# Interface mutations in a minibinder directed at a PilZ domain

The target was a PilZ domain from Chthonomonas.

Target sequence: MGKSRSTPTCFVERRASARLKLTFPVEIAFRETEDWTVTNGVEIGAGGLRFLYPHEIAPTTSMKVRFILPTPSGNASFQFRATVLRCQQLLTLTDTLFEIAAKFDISSIEEALRLEQTLIYQLTTTQ

Starting binder sequence: MKYDIKKHVALLKDRGGILVEYQLYSKGKFKKPFGFDKPIEKEFKSKKEAKEEMRKVAEEADKKLKEILEEEEKQ

Co-folded model of the target and the binder:
Amino acid sequence: MGKSRSTPTCFVERRASARLKLTFPVEIAFRETEDWTVTNGVEIGAGGLRFLYPHEIAPTTSMKVRFILPTPSGNASFQFRATVLRCQQLLTLTDTLFEIAAKFDISSIEEALRLEQTLIYQLTTTQ
Amino acid sequence: MKYDIKKHVALLKDRGGILVEYQLYSKGKFKKPFGFDKPIEKEFKSKKEAKEEMRKVAEEADKKLKEILEEEEKQ
């Protein structure tokens, strides 16, 4: 948890804020029902993700997100609650499109570590 | 196999580039995305200039997607 606010420890290898810029499917759902909509993810990090969506989503909106990332042992699935932080209309050629930034609301330390480890793996193998 | 394709071309300022992305659907169900990024070397002076470059990048991306899909069909 936490980083140390005290003497830093010598582990720059813990990249709590690793971020990947990639195109990947992100499914979102706004209600308890399983009405998942596929969106285009464009960035992901341990704390959240960004995706493109054809409608505004108000900041503070809560939703579920799910996605798949590759790992050494195959594909890993993740599903989290997330909260929209920003919604910004993009310059596009034809359609209306918004970039949505959302933070993950992860209560399980194990799931947070699993995501972080997967992201670090991706950064070290895809560069 | 023939896909229904939705295409988006957008400028992502905080990522420094033009993104062209495609959503491929079969029978109304989403199958896969493709994305092609092109970095921007310098800022555009107007929306018109940005859109001109976006159109050029989109044409390049269309060619790449066509090649990928043709190769997929052969295999």

All structures and binding outcomes described here were predicted by computation, and none was measured.

## 1. L11→I and K13→E

Under L11→I and K13→E, predicted affinity held about steady relative to the starting design. In the binder's first strand, I11 kept the backbone hydrogen bond to target L91 but no longer packed against it, while loop position 13 made no lasting contact as lysine or glutamate. Binder M54 also lost target L91, and binder L12 and E21 gained contacts with target V42 and T23, respectively. The starting design remained the running best.

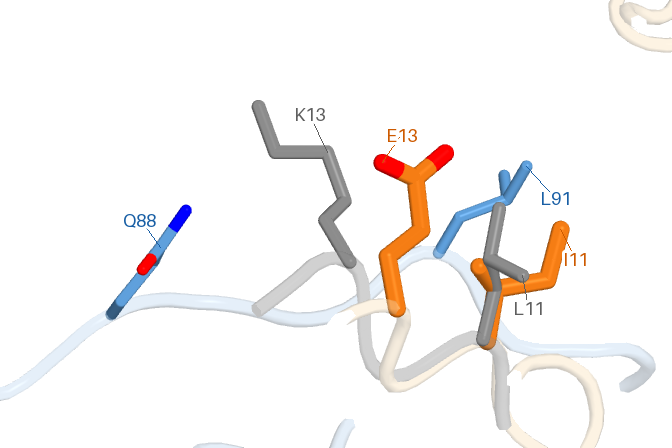
Binder mutations L11→I and K13→E, with old side chains in gray, new ones in orange, and target Q88 and L91 in blue. In every panel, a dashed line is a polar contact in that particular model; the description keeps to bonds found in a majority of the models.

## 2. F30→L and G35→R

With F30→L and G35→R applied, predicted binding was reduced. In the binder's third strand, F30 had rested on target P25 and V38, and G35 had grazed target T23. The variant could not be placed reliably on the target, so a smaller hydrophobic group at 30 and a bulky charge at 35 both remained possible causes. Neither mutation was kept.

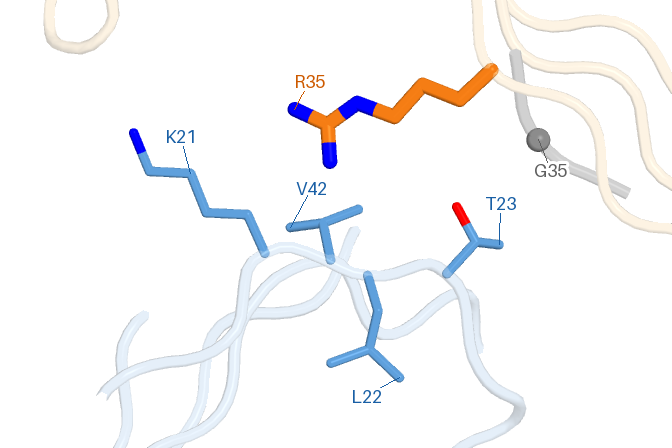
Binder G35→R with target K21, L22, T23 and V42.

## 3. K7→A and H8→R

The predicted effect of K7→A and H8→R was to weaken binding greatly. Binder H8 had lain against target L97, whereas K7 had only brushed target D95. Arginine may have suited the leucine surface less well than a compact ring, but no dependable complex was obtained to separate the two effects. The pair was discarded.

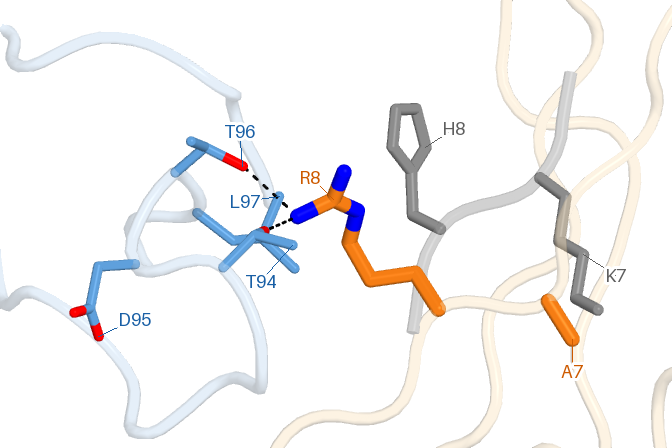
Binder K7→A and H8→R with target T94, D95, T96 and L97.

## 4. H8→F and L19→Q

Binding after H8→F and L19→Q was predicted to be lower, and the binder's position became uncertain. The first mutation removed the polar atoms of the ring beside target L97. The second put an amide in the binder's second strand, where leucine had lightly touched target T23, V42 and L52. Either shift in polarity could have been responsible, and the running best was unchanged.

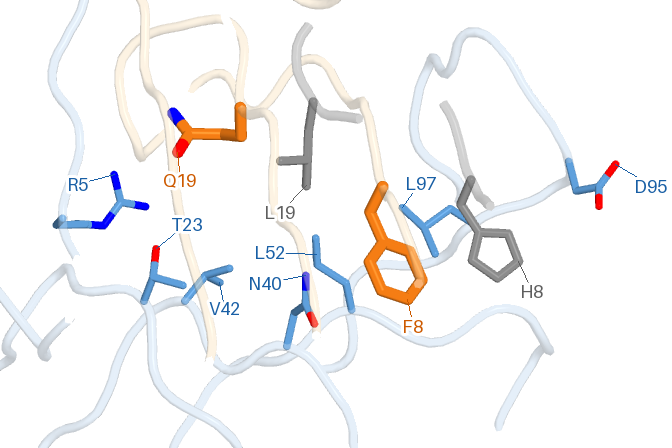
Binder H8→F and L19→Q with target residues including T23, V42, L52, D95 and L97.

## 5. M54→Y

Once M54→Y was introduced, the modelled interaction weakened sharply. M54 had projected from the binder's helix onto target loop residues L91, T92 and L93. No reliable arrangement emerged for the variant, but a rigid aromatic ring plausibly fitted this space less well than flexible methionine. M54 was retained.

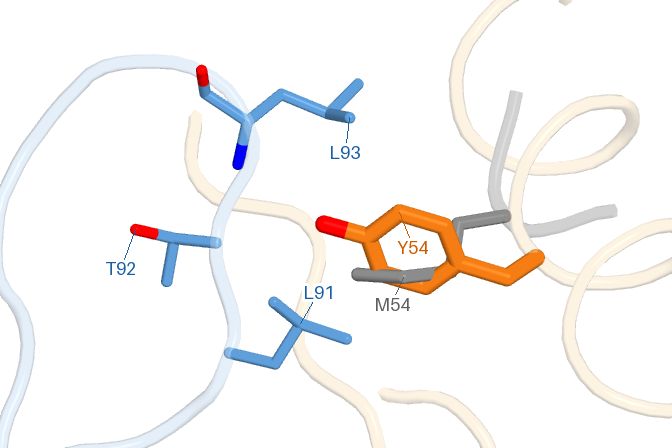
Binder M54→Y with target L91, T92 and L93.

## 6. E21→I

For E21→I, the verdict was a large predicted gain. In the binder's second strand, glutamate had packed against target N40. Isoleucine kept that contact and added target T23, while binder L12 settled against target V42. A branched hydrophobic residue, well suited to a strand, probably covered this uncharged surface without the cost of stripping water from a carboxylate. This variant became the running best.

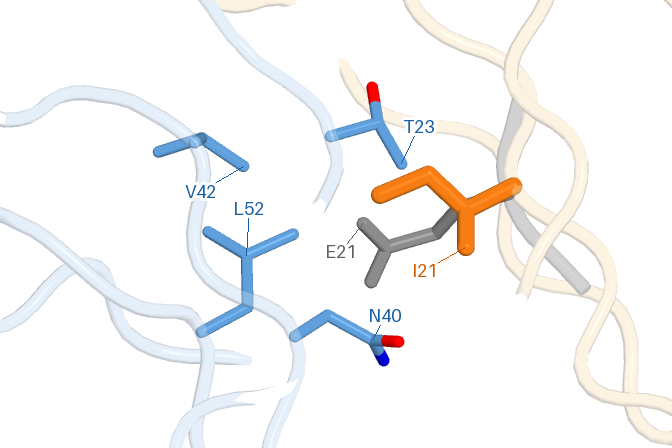
Binder E21→I with target T23, N40, V42 and L52.

## 7. V9→L

Under V9→L, predicted affinity fell far below that of the new running best. Binder V9 had both packed against target L93 and formed a backbone hydrogen bond with it, whereas leucine kept only the packing. Binder D14 and R15 also lost hydrogen bonds to target K21 and L22, and new packing by binder L19 and I21 did not compensate. The longer side chain may have pushed the paired backbones apart, and it was not adopted.

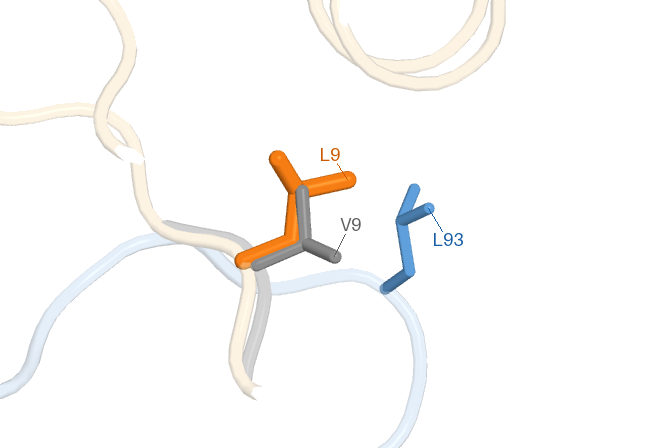
Binder V9→L with target L93.

## 8. V9→I and P33→W

With V9→I and P33→W applied, binding was expected to be much reduced. Binder I9 touched target L93 but lost the backbone hydrogen bond, although isoleucine shares valine's β-branching. In the third strand, W33 covered target T23, F24 and P25, as proline had. The resemblance to variant 7 pointed toward position 9, without excluding a cost from tryptophan. Both mutations were dropped.

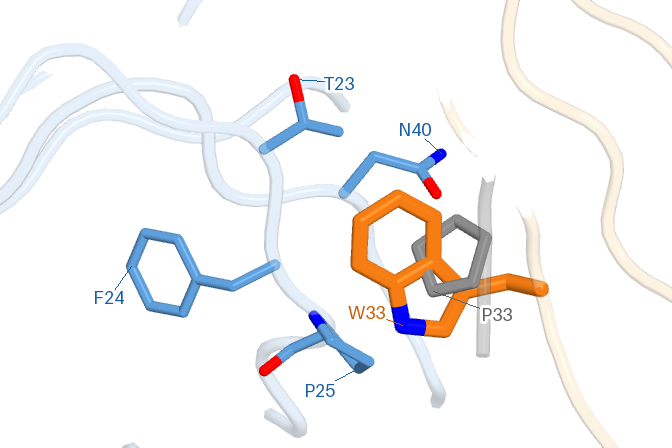
Binder P33→W with target T23, F24, P25 and N40.

## 9. R15→L and K38→F

What R15→L and K38→F did to predicted binding was weaken it severely. In the running best, binder loop residue R15 lay along target K21 and hydrogen-bonded to T23 and the backbone of L22 and V42. Leucine, whose side chain cannot donate such bonds, simply packed against target V42. The binder shifted, bringing its F38 and F36 onto target A18 and L20. These hydrophobic contacts apparently did not replace the polar network, and the variant was set aside.

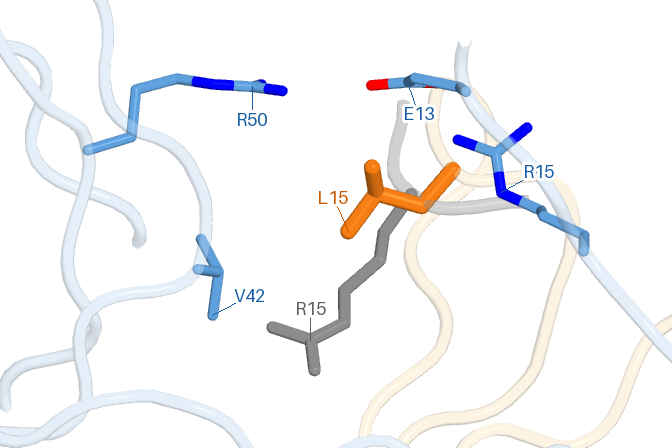
Binder R15→L, with the old binder overlaid on the new pose, and the target's own E13, R15, V42 and R50.

## 10. V9→L and R15→E

Computed binding after V9→L and R15→E was greatly reduced. Binder L9 again lacked the backbone bond to target L93. E15 exchanged arginine's hydrogen bonds for salt bridges to target K21 and R50, but sat near the like charge of target E43, and binder D14 lost its own bridge to R50. Because V9→L alone had been very costly, the contribution of E15 was unresolved. Neither was retained.

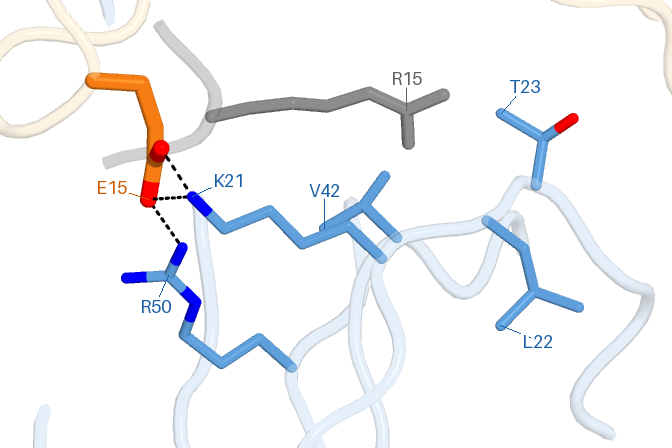
Binder R15→E with target K21, L22, T23, V42 and R50.

## 11. L11→A and L12→K

Once L11→A and L12→K were introduced, the predicted interaction became far weaker. Binder A11 preserved both the backbone bond and the packing with target L91. K12 formed a salt bridge to target E99 but gave up leucine's contacts with target V42 and L90, and the adjacent binder loop lost hydrogen bonds to target K21 and L22. The charge pair seemed insufficient to offset these losses, although the smaller residue at 11 may also have mattered. The running best stood.

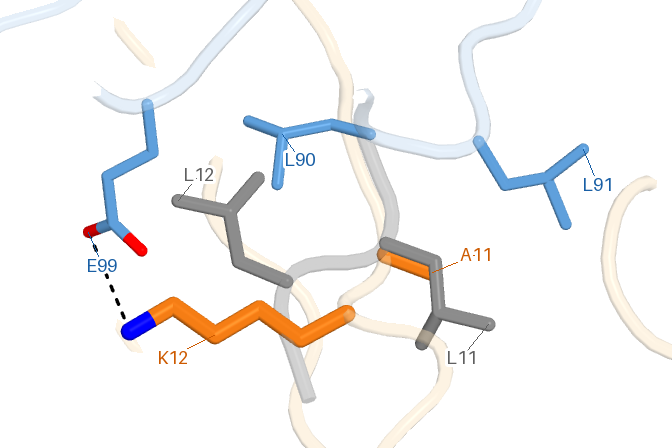
Binder L11→A and L12→K, with the old binder overlaid on the new pose, and target L90, L91 and E99.

## 12. L11→Y

For L11→Y, the computed verdict was roughly neutral. Like isoleucine in variant 1, tyrosine maintained the backbone hydrogen bond to target L91 while losing the packing against it. Binder position 11 therefore appeared to contribute mainly through its backbone. Leucine stayed in the running best.

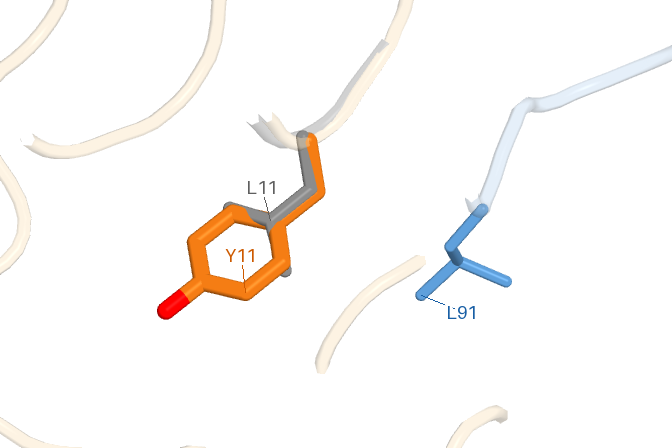
Binder L11→Y with target L91.

## 13. R15→D and Q23→P

Under R15→D and Q23→P, predicted affinity dropped steeply, and no trustworthy complex was obtained. Aspartate could not have donated the hydrogen bonds that binder R15 made to the backbone of target L22 and V42. Proline removed the binder side chain that bonded to target N40 and, lacking a backbone NH, may have disturbed the second strand. Either could have explained the result, and both were rejected.

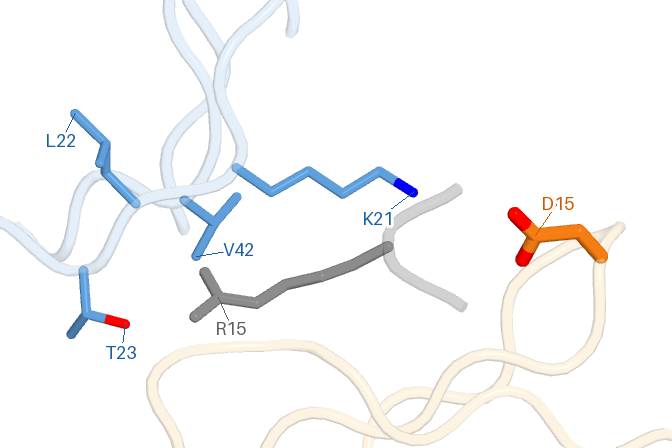
Binder R15→D, with the variant overlaid on the earlier design's pose, and target K21, L22, T23 and V42.

## 14. V9→I and M54→W

With V9→I and M54→W applied, modelled binding was much reduced. Local contacts did not explain this: binder I9 kept its backbone bond to target L93 this time, and W54 still covered target L91, T92 and L93. Farther away, binder L12 left target V42, and R15 lost hydrogen bonds to target L22 and T23. Added bulk at one end of the interface may have loosened the other. The pair was not carried forward.

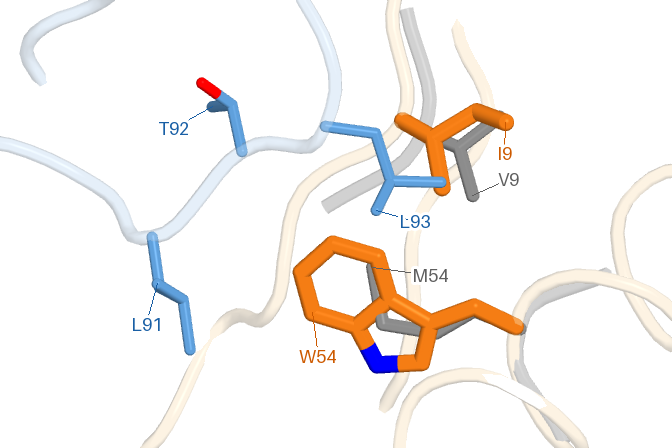
Binder V9→I and M54→W, with the old binder overlaid on the new pose, and target L91, T92 and L93.

## 15. F30→E and G35→I

The predicted effect of F30→E and G35→I was to leave binding about as it was. Binder E30 lost the ring's packing on target P25 and only skimmed V38, while I35 came to rest on target T23. Binder I21, Q23 and P33 also shed some packing. Either F30 was dispensable or I35 compensated for its removal. The running best did not change.

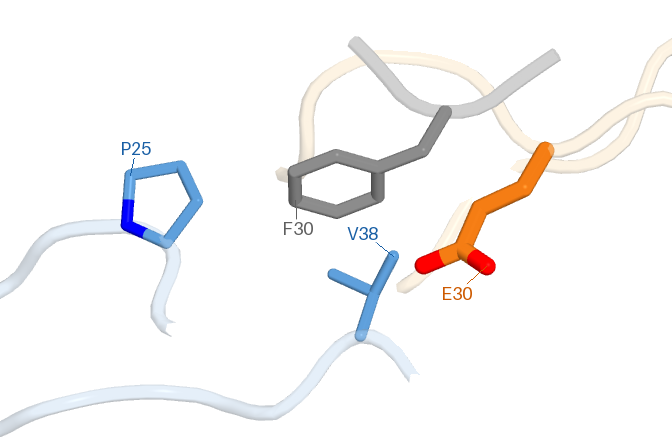
Binder F30→E with target P25 and V38.

## 16. L19→P and R55→L

Binding after L19→P and R55→L was predicted to be far weaker, with no well-defined placement of the binder. Binder L19 had made only glancing contact with target T23 and V42, and helix residue R55 had leaned on target L93. Disruption of the second strand by proline was a plausible cause, though it could not be separated from the helix mutation. Neither was kept.

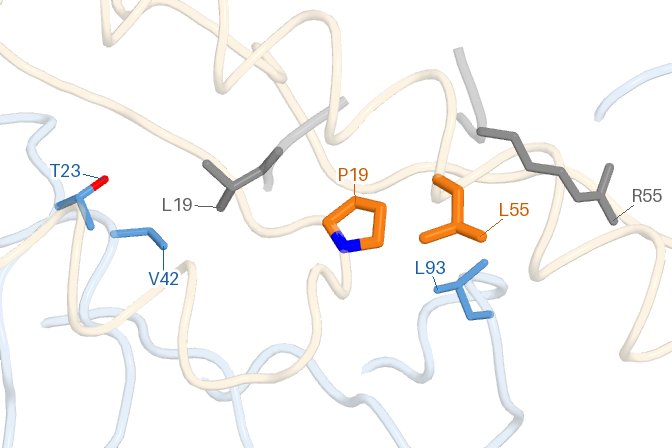
Binder L19→P and R55→L with target T23, V42 and L93.

## 17. L12→R and Q23→E

Once L12→R and Q23→E were introduced, the predicted interaction strengthened. Binder R12 gave up target L90 but, unlike lysine in variant 11, stayed against V42 and bridged both E43 and E99, despite the nearby positive charge of target R50. Binder E23 preserved glutamine's hydrogen bond and packing with target N40.

Binder R15 and D37 gained salt bridges to target E43 and K21, respectively, while the binder loop lost hydrogen bonds to target K21, L22 and T23. Better charge pairing probably outweighed those losses, although neither mutation was tested alone. Both entered the running best.

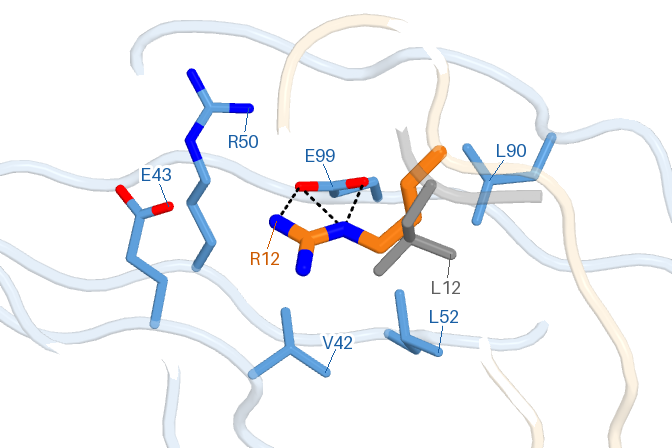
Binder L12→R with target V42, E43, R50, L52, L90 and E99.

## 18. G17→S and P33→L

For G17→S and P33→L, the verdict was a predicted gain. Binder L33 kept proline's contacts with target T23, F24 and P25 and extended to N40, and binder R15 picked up packing against target K21. Position 17 made no persistent target contact before or after. Leucine's longer reach offered one explanation, but serine could also have steadied the second strand by replacing a flexible glycine. The pair was carried forward.

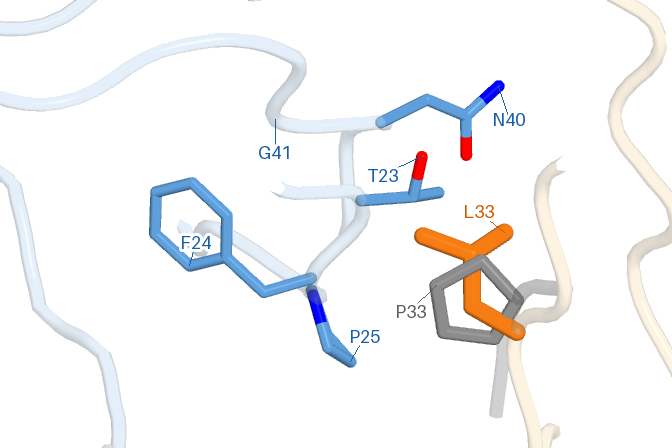
Binder P33→L with target T23, F24, P25, N40 and G41.

## 19. H8→I and R12→P

Under H8→I and R12→P, predicted affinity went down. Binder H8 had hydrogen-bonded to target D95 and packed against L97, whereas isoleucine only grazed target N40 and L97. P12 lost the packing on target V42 and the salt bridges to E43 and E99. Binder A10 and D14 also let go of target L90 and R50. Both mutations removed contacts and may have shared the cost, and neither was adopted.

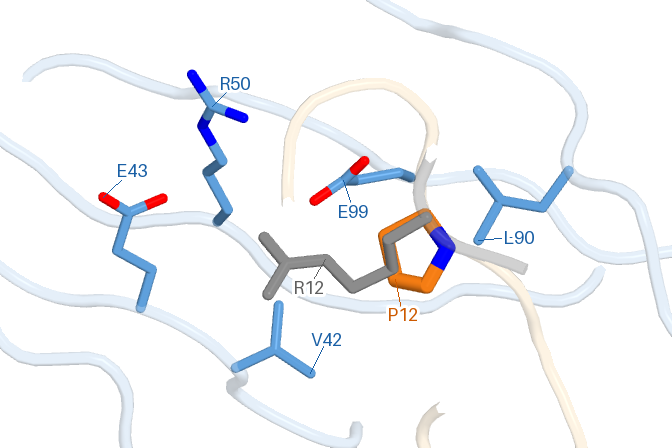
Binder R12→P with target V42, E43, R50, L90 and E99.

## Overall best design and target preferences

Variant 18 was the overall best, with predicted binding far stronger than that of the starting design. It carried L12→R, G17→S, E21→I, Q23→E and P33→L.

Final binder sequence: MKYDIKKHVALRKDRGSILVIYELYSKGKFKKLFGFDKPIEKEFKSKKEAKEEMRKVAEEADKKLKEILEEEEKQ

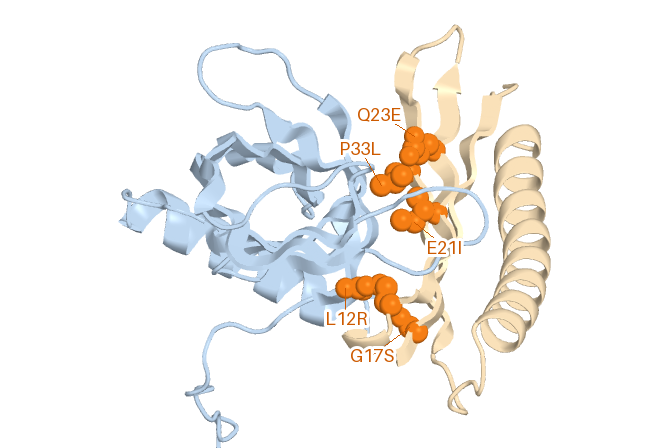
The final complex, with the target in pale blue, the binder in pale orange, and side chains that differ from the start as orange spheres.

The predictions favored a binder whose first strand paired with the backbone of target L93 and L91 through positions 9 and 11. Valine was preferred at 9, whereas 11 accepted leucine, isoleucine or tyrosine. Flexible methionine at binder position 54 covered the same target loop, flanked by K47, K51 and R55. Histidine at 8 met target D95 and L97, and every variant replacing it fared worse, though each carried a second mutation.

Across the target's strands, the predictions favored aliphatic side chains. The clearest case was isoleucine at binder position 21, which lay against target T23, N40 and L52 in the final complex. Leucine at 33, over target T23, F24 and P25, was supported only as part of a pair. Binder position 23 hydrogen-bonded to target N40 as either glutamine or glutamate. Near target E43 and E99, the favored design placed arginine at binder positions 12 and 15, combining salt bridges with packing, although neither position was varied alone.

The predictions argued most directly against leucine at binder position 9, tyrosine at 54 and glutamate at 21. On the less certain evidence of paired mutations, they also disfavored isoleucine at 9, tryptophan at 54, replacement of R15, residues at 12 that lost contact with target V42, and proline at strand positions 12, 19 and 23.